The target is a transcriptional regulator with an XRE-family HTH domain, from Eubacteriales.

Target sequence: MNVGDKIKSLRETAGMSKGKLALEAGVSAAYIGQLESKNKQPTVDTLSRICQALGITLSEFFASDHPPELPPEVRRVCEKVQKLPPDKLRILNDVLDTWVKSE

Starting binder: SREETMDEITKVLYWMYLMSKRIEELSSRLINEGDTSVILQLARVIRFFRHLLKLLAELLKQYQKEVERENN

A model of the two together, with the target as the first chain:
């Protein structure tokens, strides 16, 4: 995945508009658009500022394309989710709904 | 598909793991070392984590529907 696609993917994952990301990274929204459309390549400094605005490190930005073997903690959670019967999945989702709706 | 949704859930959980480690690190610097310079970045990491939680909730609802379809 190239840098522009990665910026777009992470921005959307973080729930941020181009304008919000641009404001926090100290660049224009048009510049974010040019990076995401591959019309421009960022300097290391600019990419670092974008990552900081997203709440991640530059190392995390590049590692996400080919993550290493999952941490045991993550693998265990994934395995537990896959084993939940439908009624327990509903309970889990009901709890998550109350937590995430407090915007 | 069920497998595709689980792959997305796995990626989100991995990001949540990374951000939780960052929250611990930045919180320790703030609380244990008095380093107030981390406050903005801590807020940004927490914001990213909150959006990951919302995305996880959406993916788990999709997963639930797929599991229920298979189980009638």
């Amino acid at each position: 995945m190239n840098v522009g696609d990665k910026i777009k993917s992470l921005r959307e994952t973080a729930g941020m508009s181009k304008g919000k990301l641009a404001l926090e990274a100290g660049v224009s929204a048009a510049y974010i658009g040019q990076l995401e459309s591959k019309n421009k390549q960022p300097t290391v400094d600019t990419l670092s500022r974008i990552c900081q605005a997203l709440g991640i490190t530059l190392s995390e930005f590049f590692a996400s394309d080919h993550p290493p073997e999952l941490p045991p903690e993550v693998r265990r959670v994934c395995e537990k989710v896959q084993k939940l019967p439908p009624d327990k999945l509903r309970i889990l989702n009901d709890v998550l709904d109350t937590w995430v709706k407090s915007e | 598909s069920r497998e595709e949704t689980m792959d997305e859930i796995t990626k989100v959980l991995y990001w949540m793991y990374l951000m939780s480690k960052r929250i611990e690190e930045l919180s320790s610097r703030l609380i244990n070392e008095g380093d107030t310079s981390v406050i903005l970045q801590l807020a940004r990491v927490i914001r990213f984590f909150r959006h990951l939680l919302k995305l996880l909730a959406e993916l788990l609802k999709q997963y639930q529907k797929e599991v229920e379809r298979e189980n009638n």

Every structure and every effect on binding described here is computed, not measured.

The first variant makes the swap E24S in the binder's first helix. Following this swap, the complex shows essentially unchanged predicted binding. Neither glutamate nor serine keeps a steady contact with the target here. Elsewhere, binder R50 gains a salt bridge to target E103, without evident benefit. The starting binder remains the working design, against which each variant is compared.

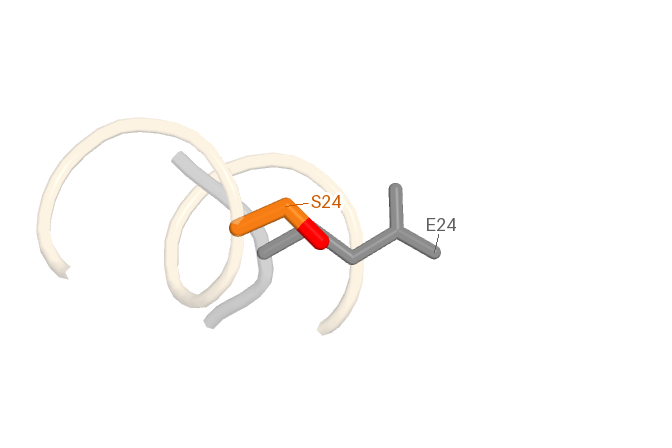
E24S, with the old side chain in gray and the new in orange; target residues, blue in these close-ups, are too distant to be drawn here. Dashes in these pictures mark polar contacts in a single prediction; some don't hold up in repeat predictions, and the text doesn't count them.

If Y63K is made in the second helix, binding is likely to be comparable. Lysine lies against target V81 and L89 just as tyrosine does, presumably using the hydrocarbon stretch of its side chain in place of the ring. Binder I9 and L13 also pick up contacts with target V81 and C78, respectively. The swap is not kept.

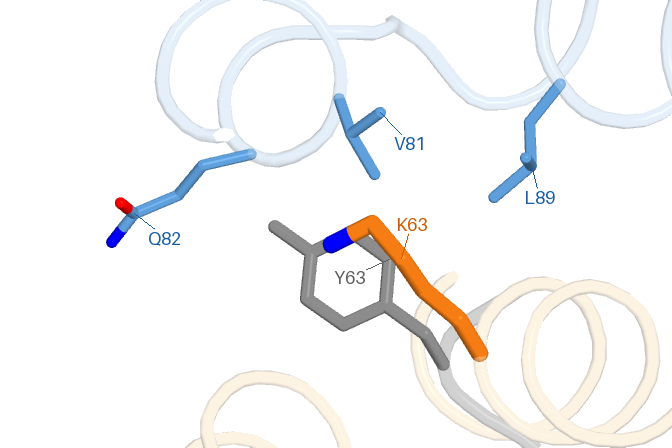
Y63K beside target V81, Q82 and L89.

In the presence of R44Q and K54L, both in the second helix, predicted binding appears diminished. Binder R44 forms a salt bridge with target E24 and rests on A53. Glutamine keeps the A53 contact but offers E24 only a neutral hydrogen bond, while the new leucine reaches target V100. Binder R22 also loses its salt bridge to target E60, and binder Q41 its hydrogen bond to the target's Q52 backbone. Lost charge pairing is a plausible cause, though the two swaps are not separated. Both are dropped.

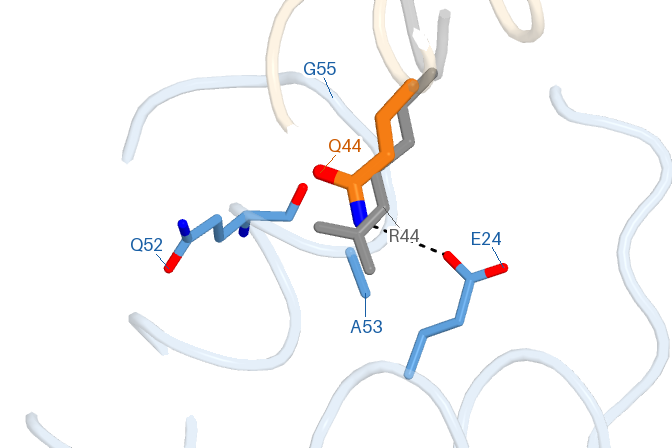
R44Q among target E24, Q52, A53 and G55.

Following K54I alone, the modelled complex binds about as well as the working design. Isoleucine touches target V100, where lysine has no steady partner, while the Q41 hydrogen bond and the contact of binder V67 with target L89 disappear. A hydrophobic residue is thus tolerated here, which casts suspicion on R44Q in the previous pair, although isoleucine is not leucine. K54 stays.

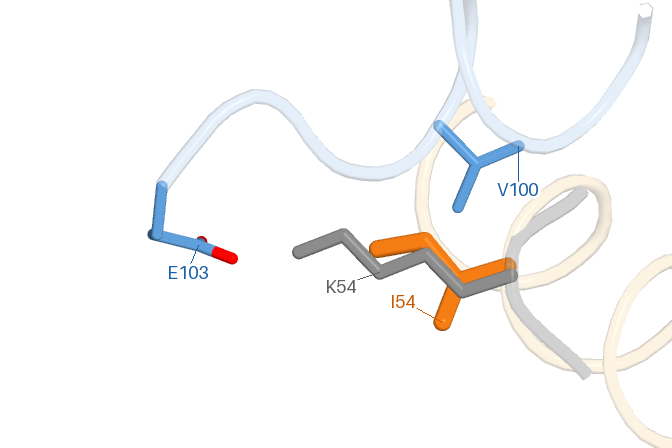
K54I near target V100 and E103.

If L53D is made in the second helix, binding is likely to be poorer. Both side chains only graze target V100, so direct contacts explain little. Aspartate may be unwelcome because it brings a negative charge near a hydrophobic stretch of the target, and it also supports a helix less well than leucine. Binder M6 loses its contact with target C78, and the Q41 hydrogen bond again goes. The swap is discarded.

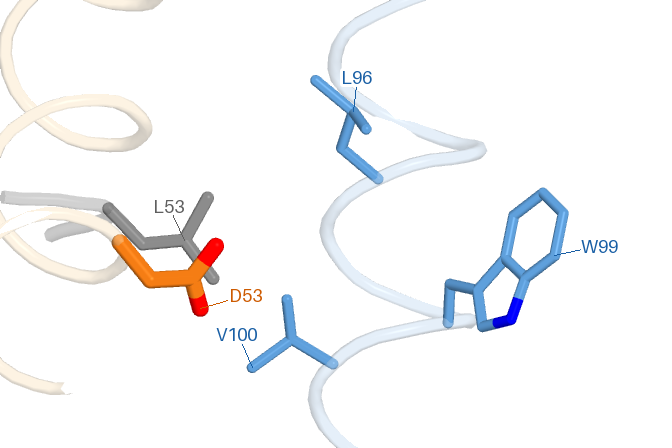
L53D near target L96, W99 and V100.

In the presence of M19D, in the first helix, computed binding appears weaker. Methionine rests on target I56. Aspartate gives up that contact and puts its negative charge close to target E60, so lost packing and repulsion probably act together. A new contact between binder L18 and target E60 does not make up the difference, and M19 stays.

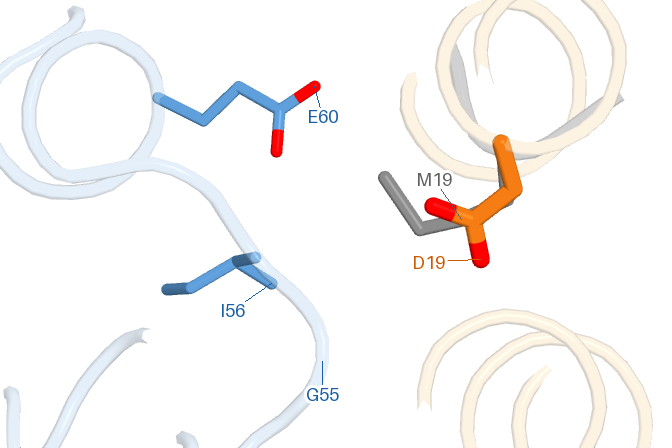
M19D beside target G55, I56 and E60.

Following R47T and L60R, both in the second helix, the complex shows severely impaired predicted binding. The variant cannot be placed on the target with confidence, so we can only consider what the old residues do. Binder R47 lies on target M16, forms a salt bridge with E24 and hydrogen-bonds to the A53 backbone, despite the like charge of target K20 nearby. Threonine is uncharged and probably too short for that work. Binder L60 bonds to target N93 through its backbone, which arginine could in principle also do. Either swap or both may be responsible, and neither is kept.

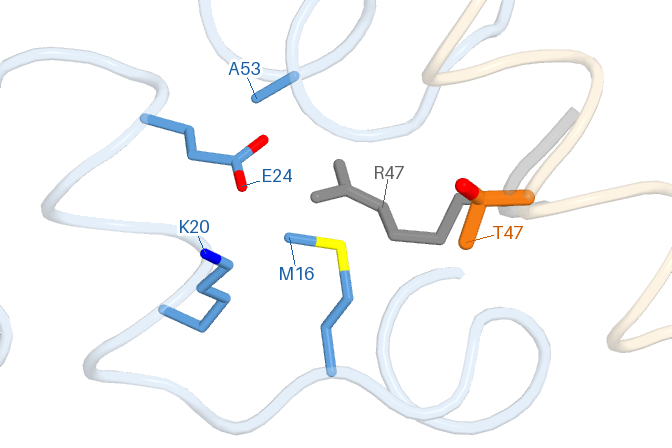
R47T, with the variant laid onto the working design's pose, beside target M16, K20, E24 and A53.

If W15Y is made in the first helix, binding is expected to be poorer. Tryptophan spreads across target L10, I56, E60 and S64. Tyrosine retains only L10 and adds a hydrogen bond to target D65. The likely lesson is that one exposed polar bond cannot replace the surface covered by a broad double ring. W15 stays.

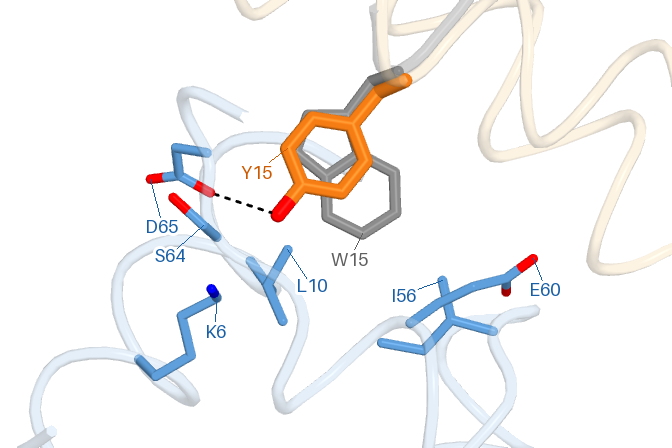
W15Y among target K6, L10, I56, E60, S64 and D65.

In the presence of L13F and L53K, one in each helix, predicted binding appears enhanced. Leucine at binder position 13 touches only target V77, whereas phenylalanine covers V77, C78 and V81. At position 53, lysine lies along target W99 and reaches E103 to form a salt bridge, an attraction that neither leucine nor aspartate can offer. Binder M16 also gains a contact with target W99, and binder L60 with target L96. Both swaps make chemical sense, but their shares of the gain are unknown. The pair is carried forward as the new working design.

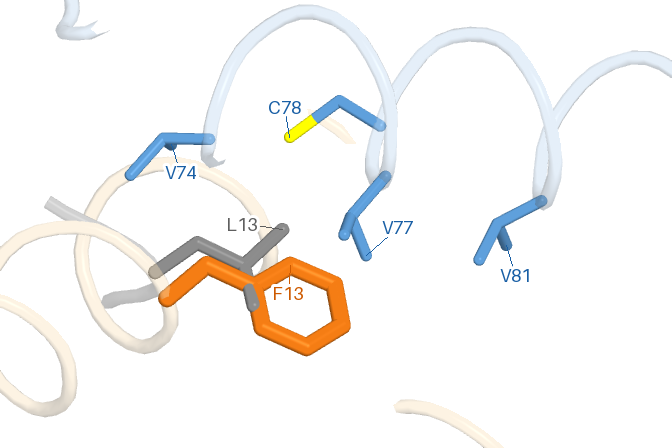
L13F against target V74, V77, C78 and V81.

Following Y63F, the complex shows no real change in predicted binding. In the new working design, tyrosine touches target L89, and phenylalanine touches both L89 and V81. Binder R2 gains a hydrogen bond to the target's Q82 backbone, and binder V67 meets target P86. The tyrosine hydroxyl seems dispensable, but removing it brings no advantage, so Y63 stays.

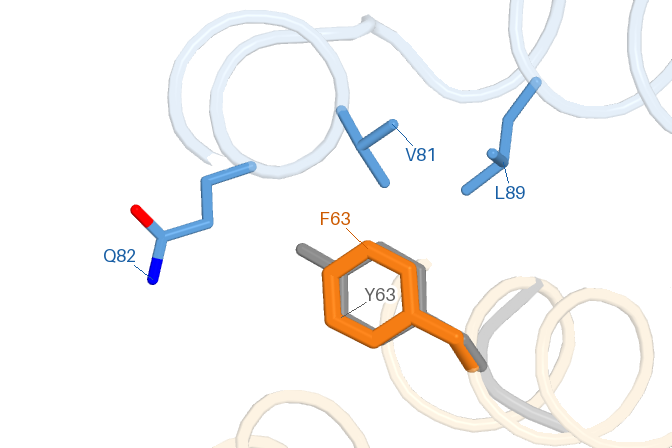
Y63F beside target V81, Q82 and L89.

If K54R and Y63W are made together, binding is likely to be similar. Arginine rests on target V100, as lysine does in the working design, and tryptophan adds target Q82 to the L89 contact. Binder V67 and E68 gain contacts with target P86, but binder M6 loses C78 and V81. The larger ring may simply redistribute packing around this patch. Neither swap is adopted.

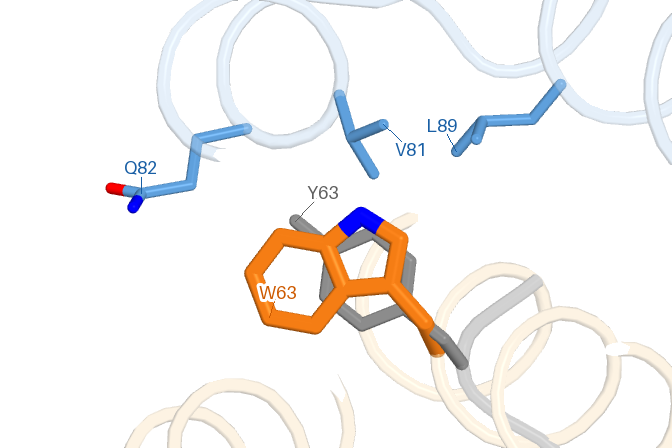
Y63W beside target V81, Q82 and L89.

In the presence of Y14Q, in the first helix, modelled binding appears reduced. Tyrosine lies against L70 and P71 in a target loop, and aromatic rings are good partners for proline. Glutamine keeps L70 and hydrogen-bonds to the target's P68 backbone, but lets go of P71. Binder M6, F13 and K53 each lose a packing contact as well. As with W15Y, trading ring surface for a hydrogen bond seems a poor exchange, and Y14 stays.

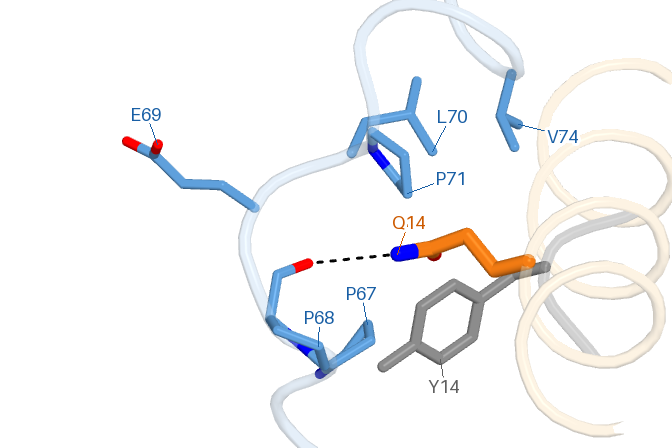
Y14Q beside target P67, P68, E69, L70, P71 and V74.

Following F48A in the second helix, the complex shows greatly impaired predicted binding. Phenylalanine sits against target T13, A14 and I56, while alanine's lone methyl group only brushes target L54. The swap probably leaves a hydrophobic hollow unfilled, which points to F48 as an anchor. Binder K53 also stops packing against target E103. The working design keeps F48.

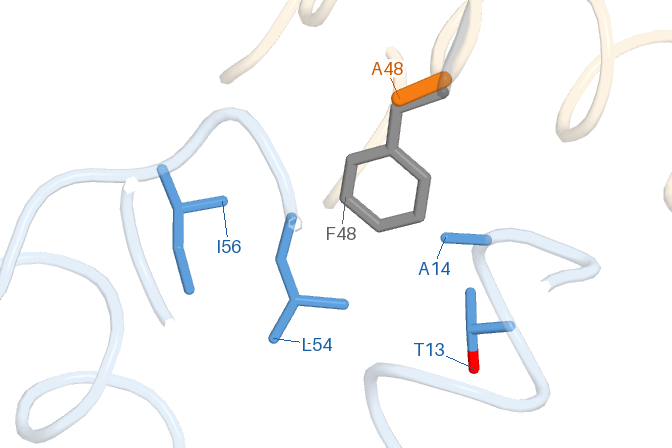
F48A among target T13, A14, L54 and I56.

If R50S is made in the second helix, binding is likely to be about the same. Arginine lies against target E103, and serine hydrogen-bonds to it instead. K53 again loses its packing on E103, which suggests that this particular loss does little to explain the cost of F48A. The swap is not kept.

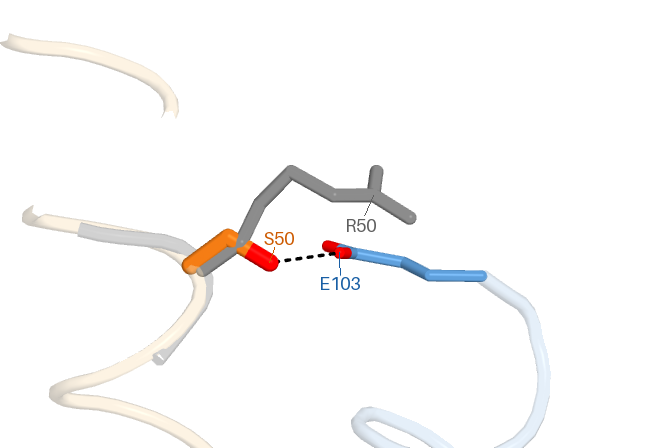
R50S beside target E103.

In the presence of R50N, predicted binding appears unaffected. Asparagine has no steady target partner, and K53 once more loses its E103 packing, while binder R22 gains a hydrogen bond to the target's G55 backbone. With arginine, serine and asparagine faring alike, position 50 seems to contribute little. R50 stays.

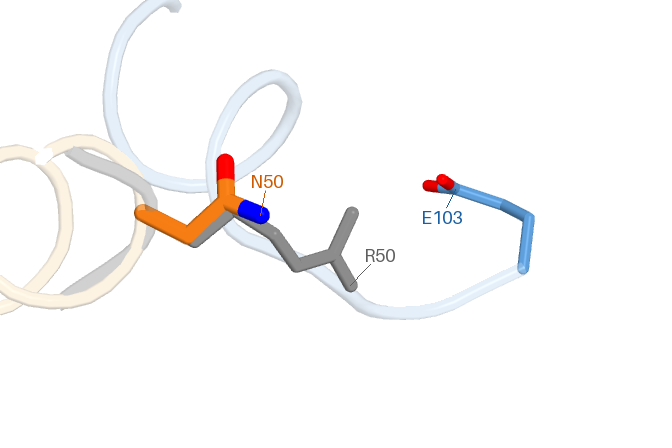
R50N near target E103.

Following Q64Y and E68D, near the end of the second helix, the complex shows much the same computed binding. Glutamine packs against target L89 and R90 and hydrogen-bonds to N93. Tyrosine extends that packing to P86 and bonds to R90 instead. The shorter aspartate loses the salt bridge that binder E68 makes with target R90. Gains and losses may cancel, or both positions may matter little. Neither swap is adopted.

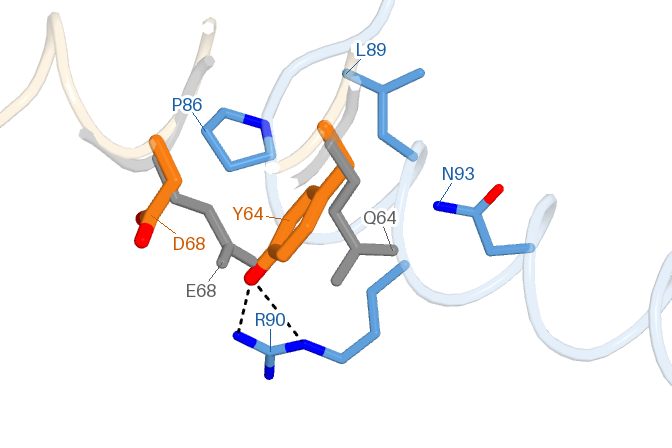
Q64Y and E68D near target P86, L89, R90 and N93.

If M6W is made near the start of the first helix, binding is expected to be comparable. Tryptophan touches the same target residues as methionine, namely C78, V81 and Q82, so its extra bulk finds no new partner. Binder K61 gains a contact with target N93, and binder T10 loses one with target L70. M6 stays.

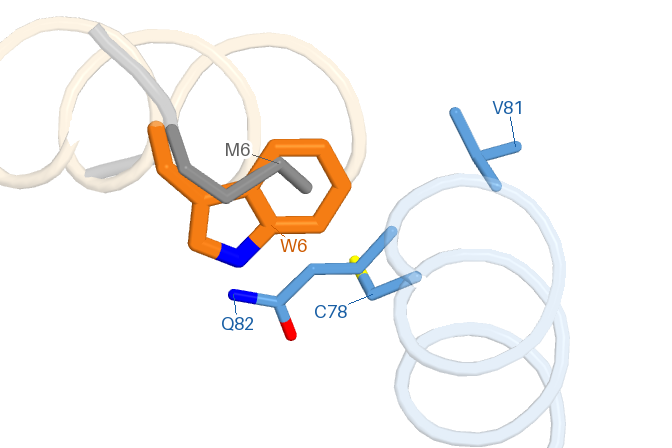
M6W against target C78, V81 and Q82.

In the presence of M19R, predicted binding appears greatly enhanced. Arginine preserves methionine's packing on target I56, and its charged tip adds a hydrogen bond to the target's G55 backbone and a salt bridge to E60. Binder R22 gives up its own bridge to E60, so the benefit probably comes from combining packing, hydrogen bonding and charge pairing in one side chain. This reading also fits M19D, which loses the packing and brings the opposite charge. M19R joins the working design.

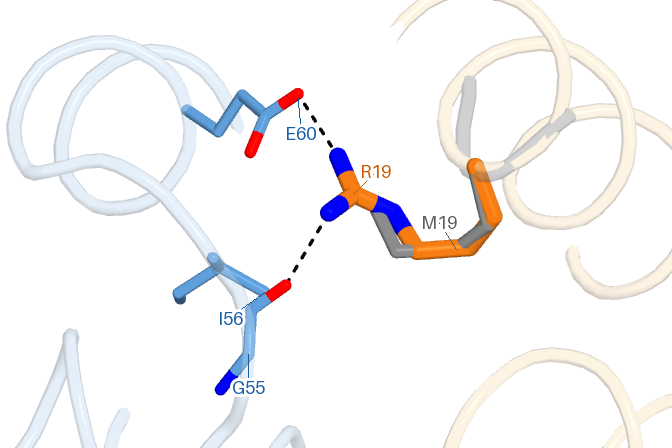
M19R beside target G55, I56 and E60.

Following K54T, the complex shows unchanged predicted binding. Lysine and threonine both make only glancing contact with target V100, consistent with a tolerant position at the edge of the interface. K54 stays.

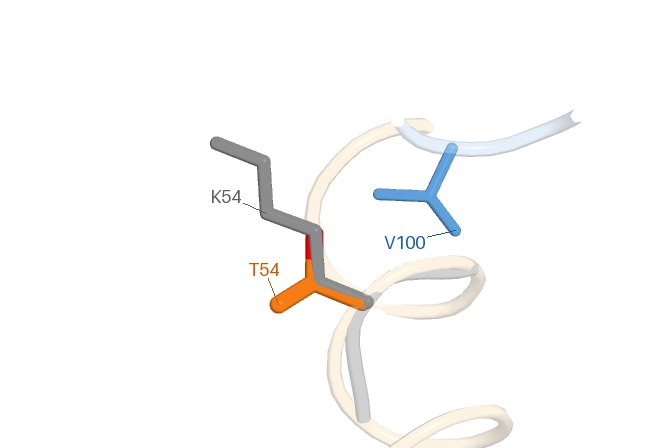
K54T near target V100.

The best design overall carries L13F, M19R and L53K, and is predicted to bind far better than the starting binder, with a confidently modelled interface.

Final binder: SREETMDEITKVFYWMYLRSKRIEELSSRLINEGDTSVILQLARVIRFFRHLKKLLAELLKQYQKEVERENN

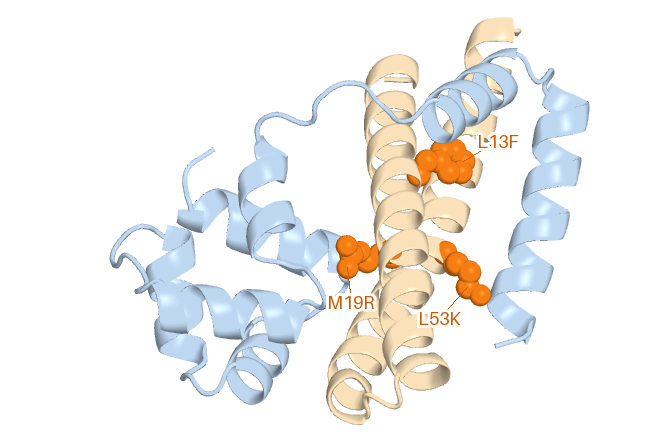
The whole final complex, with the target in pale blue, the binder in pale orange and the side chains that differ from the start as orange spheres.

For this target, the predictions favor large aromatic side chains on the hydrophobic patches. Binder F48 covers target T13, A14 and I56, binder W15 covers L10, I56 and E60, and binder Y14 meets the loop around P71. Each smaller replacement tried at these positions weakens predicted binding, most sharply at 48.

They also favor long, positively charged side chains that pack against the target while reaching one of its glutamates. Arginine at binder position 19, facing target I56 and E60, is the clearest case. K53, facing target W99 and E103, and F13, on target V77 and V81, are supported as a pair. Binder R44 and R47 both engage target E24 and seem worth preserving, though each is replaced only alongside another swap.

Binder positions 6, 24, 50, 54 and 63 tolerate the alternatives tried, as do 64 and 68 when changed together, and extra contacts there bring no clear predicted gain. What the predictions disfavor is aspartate at 19 or 53, a small side chain at 48, and giving up aromatic coverage at 14 or 15 for a single hydrogen bond.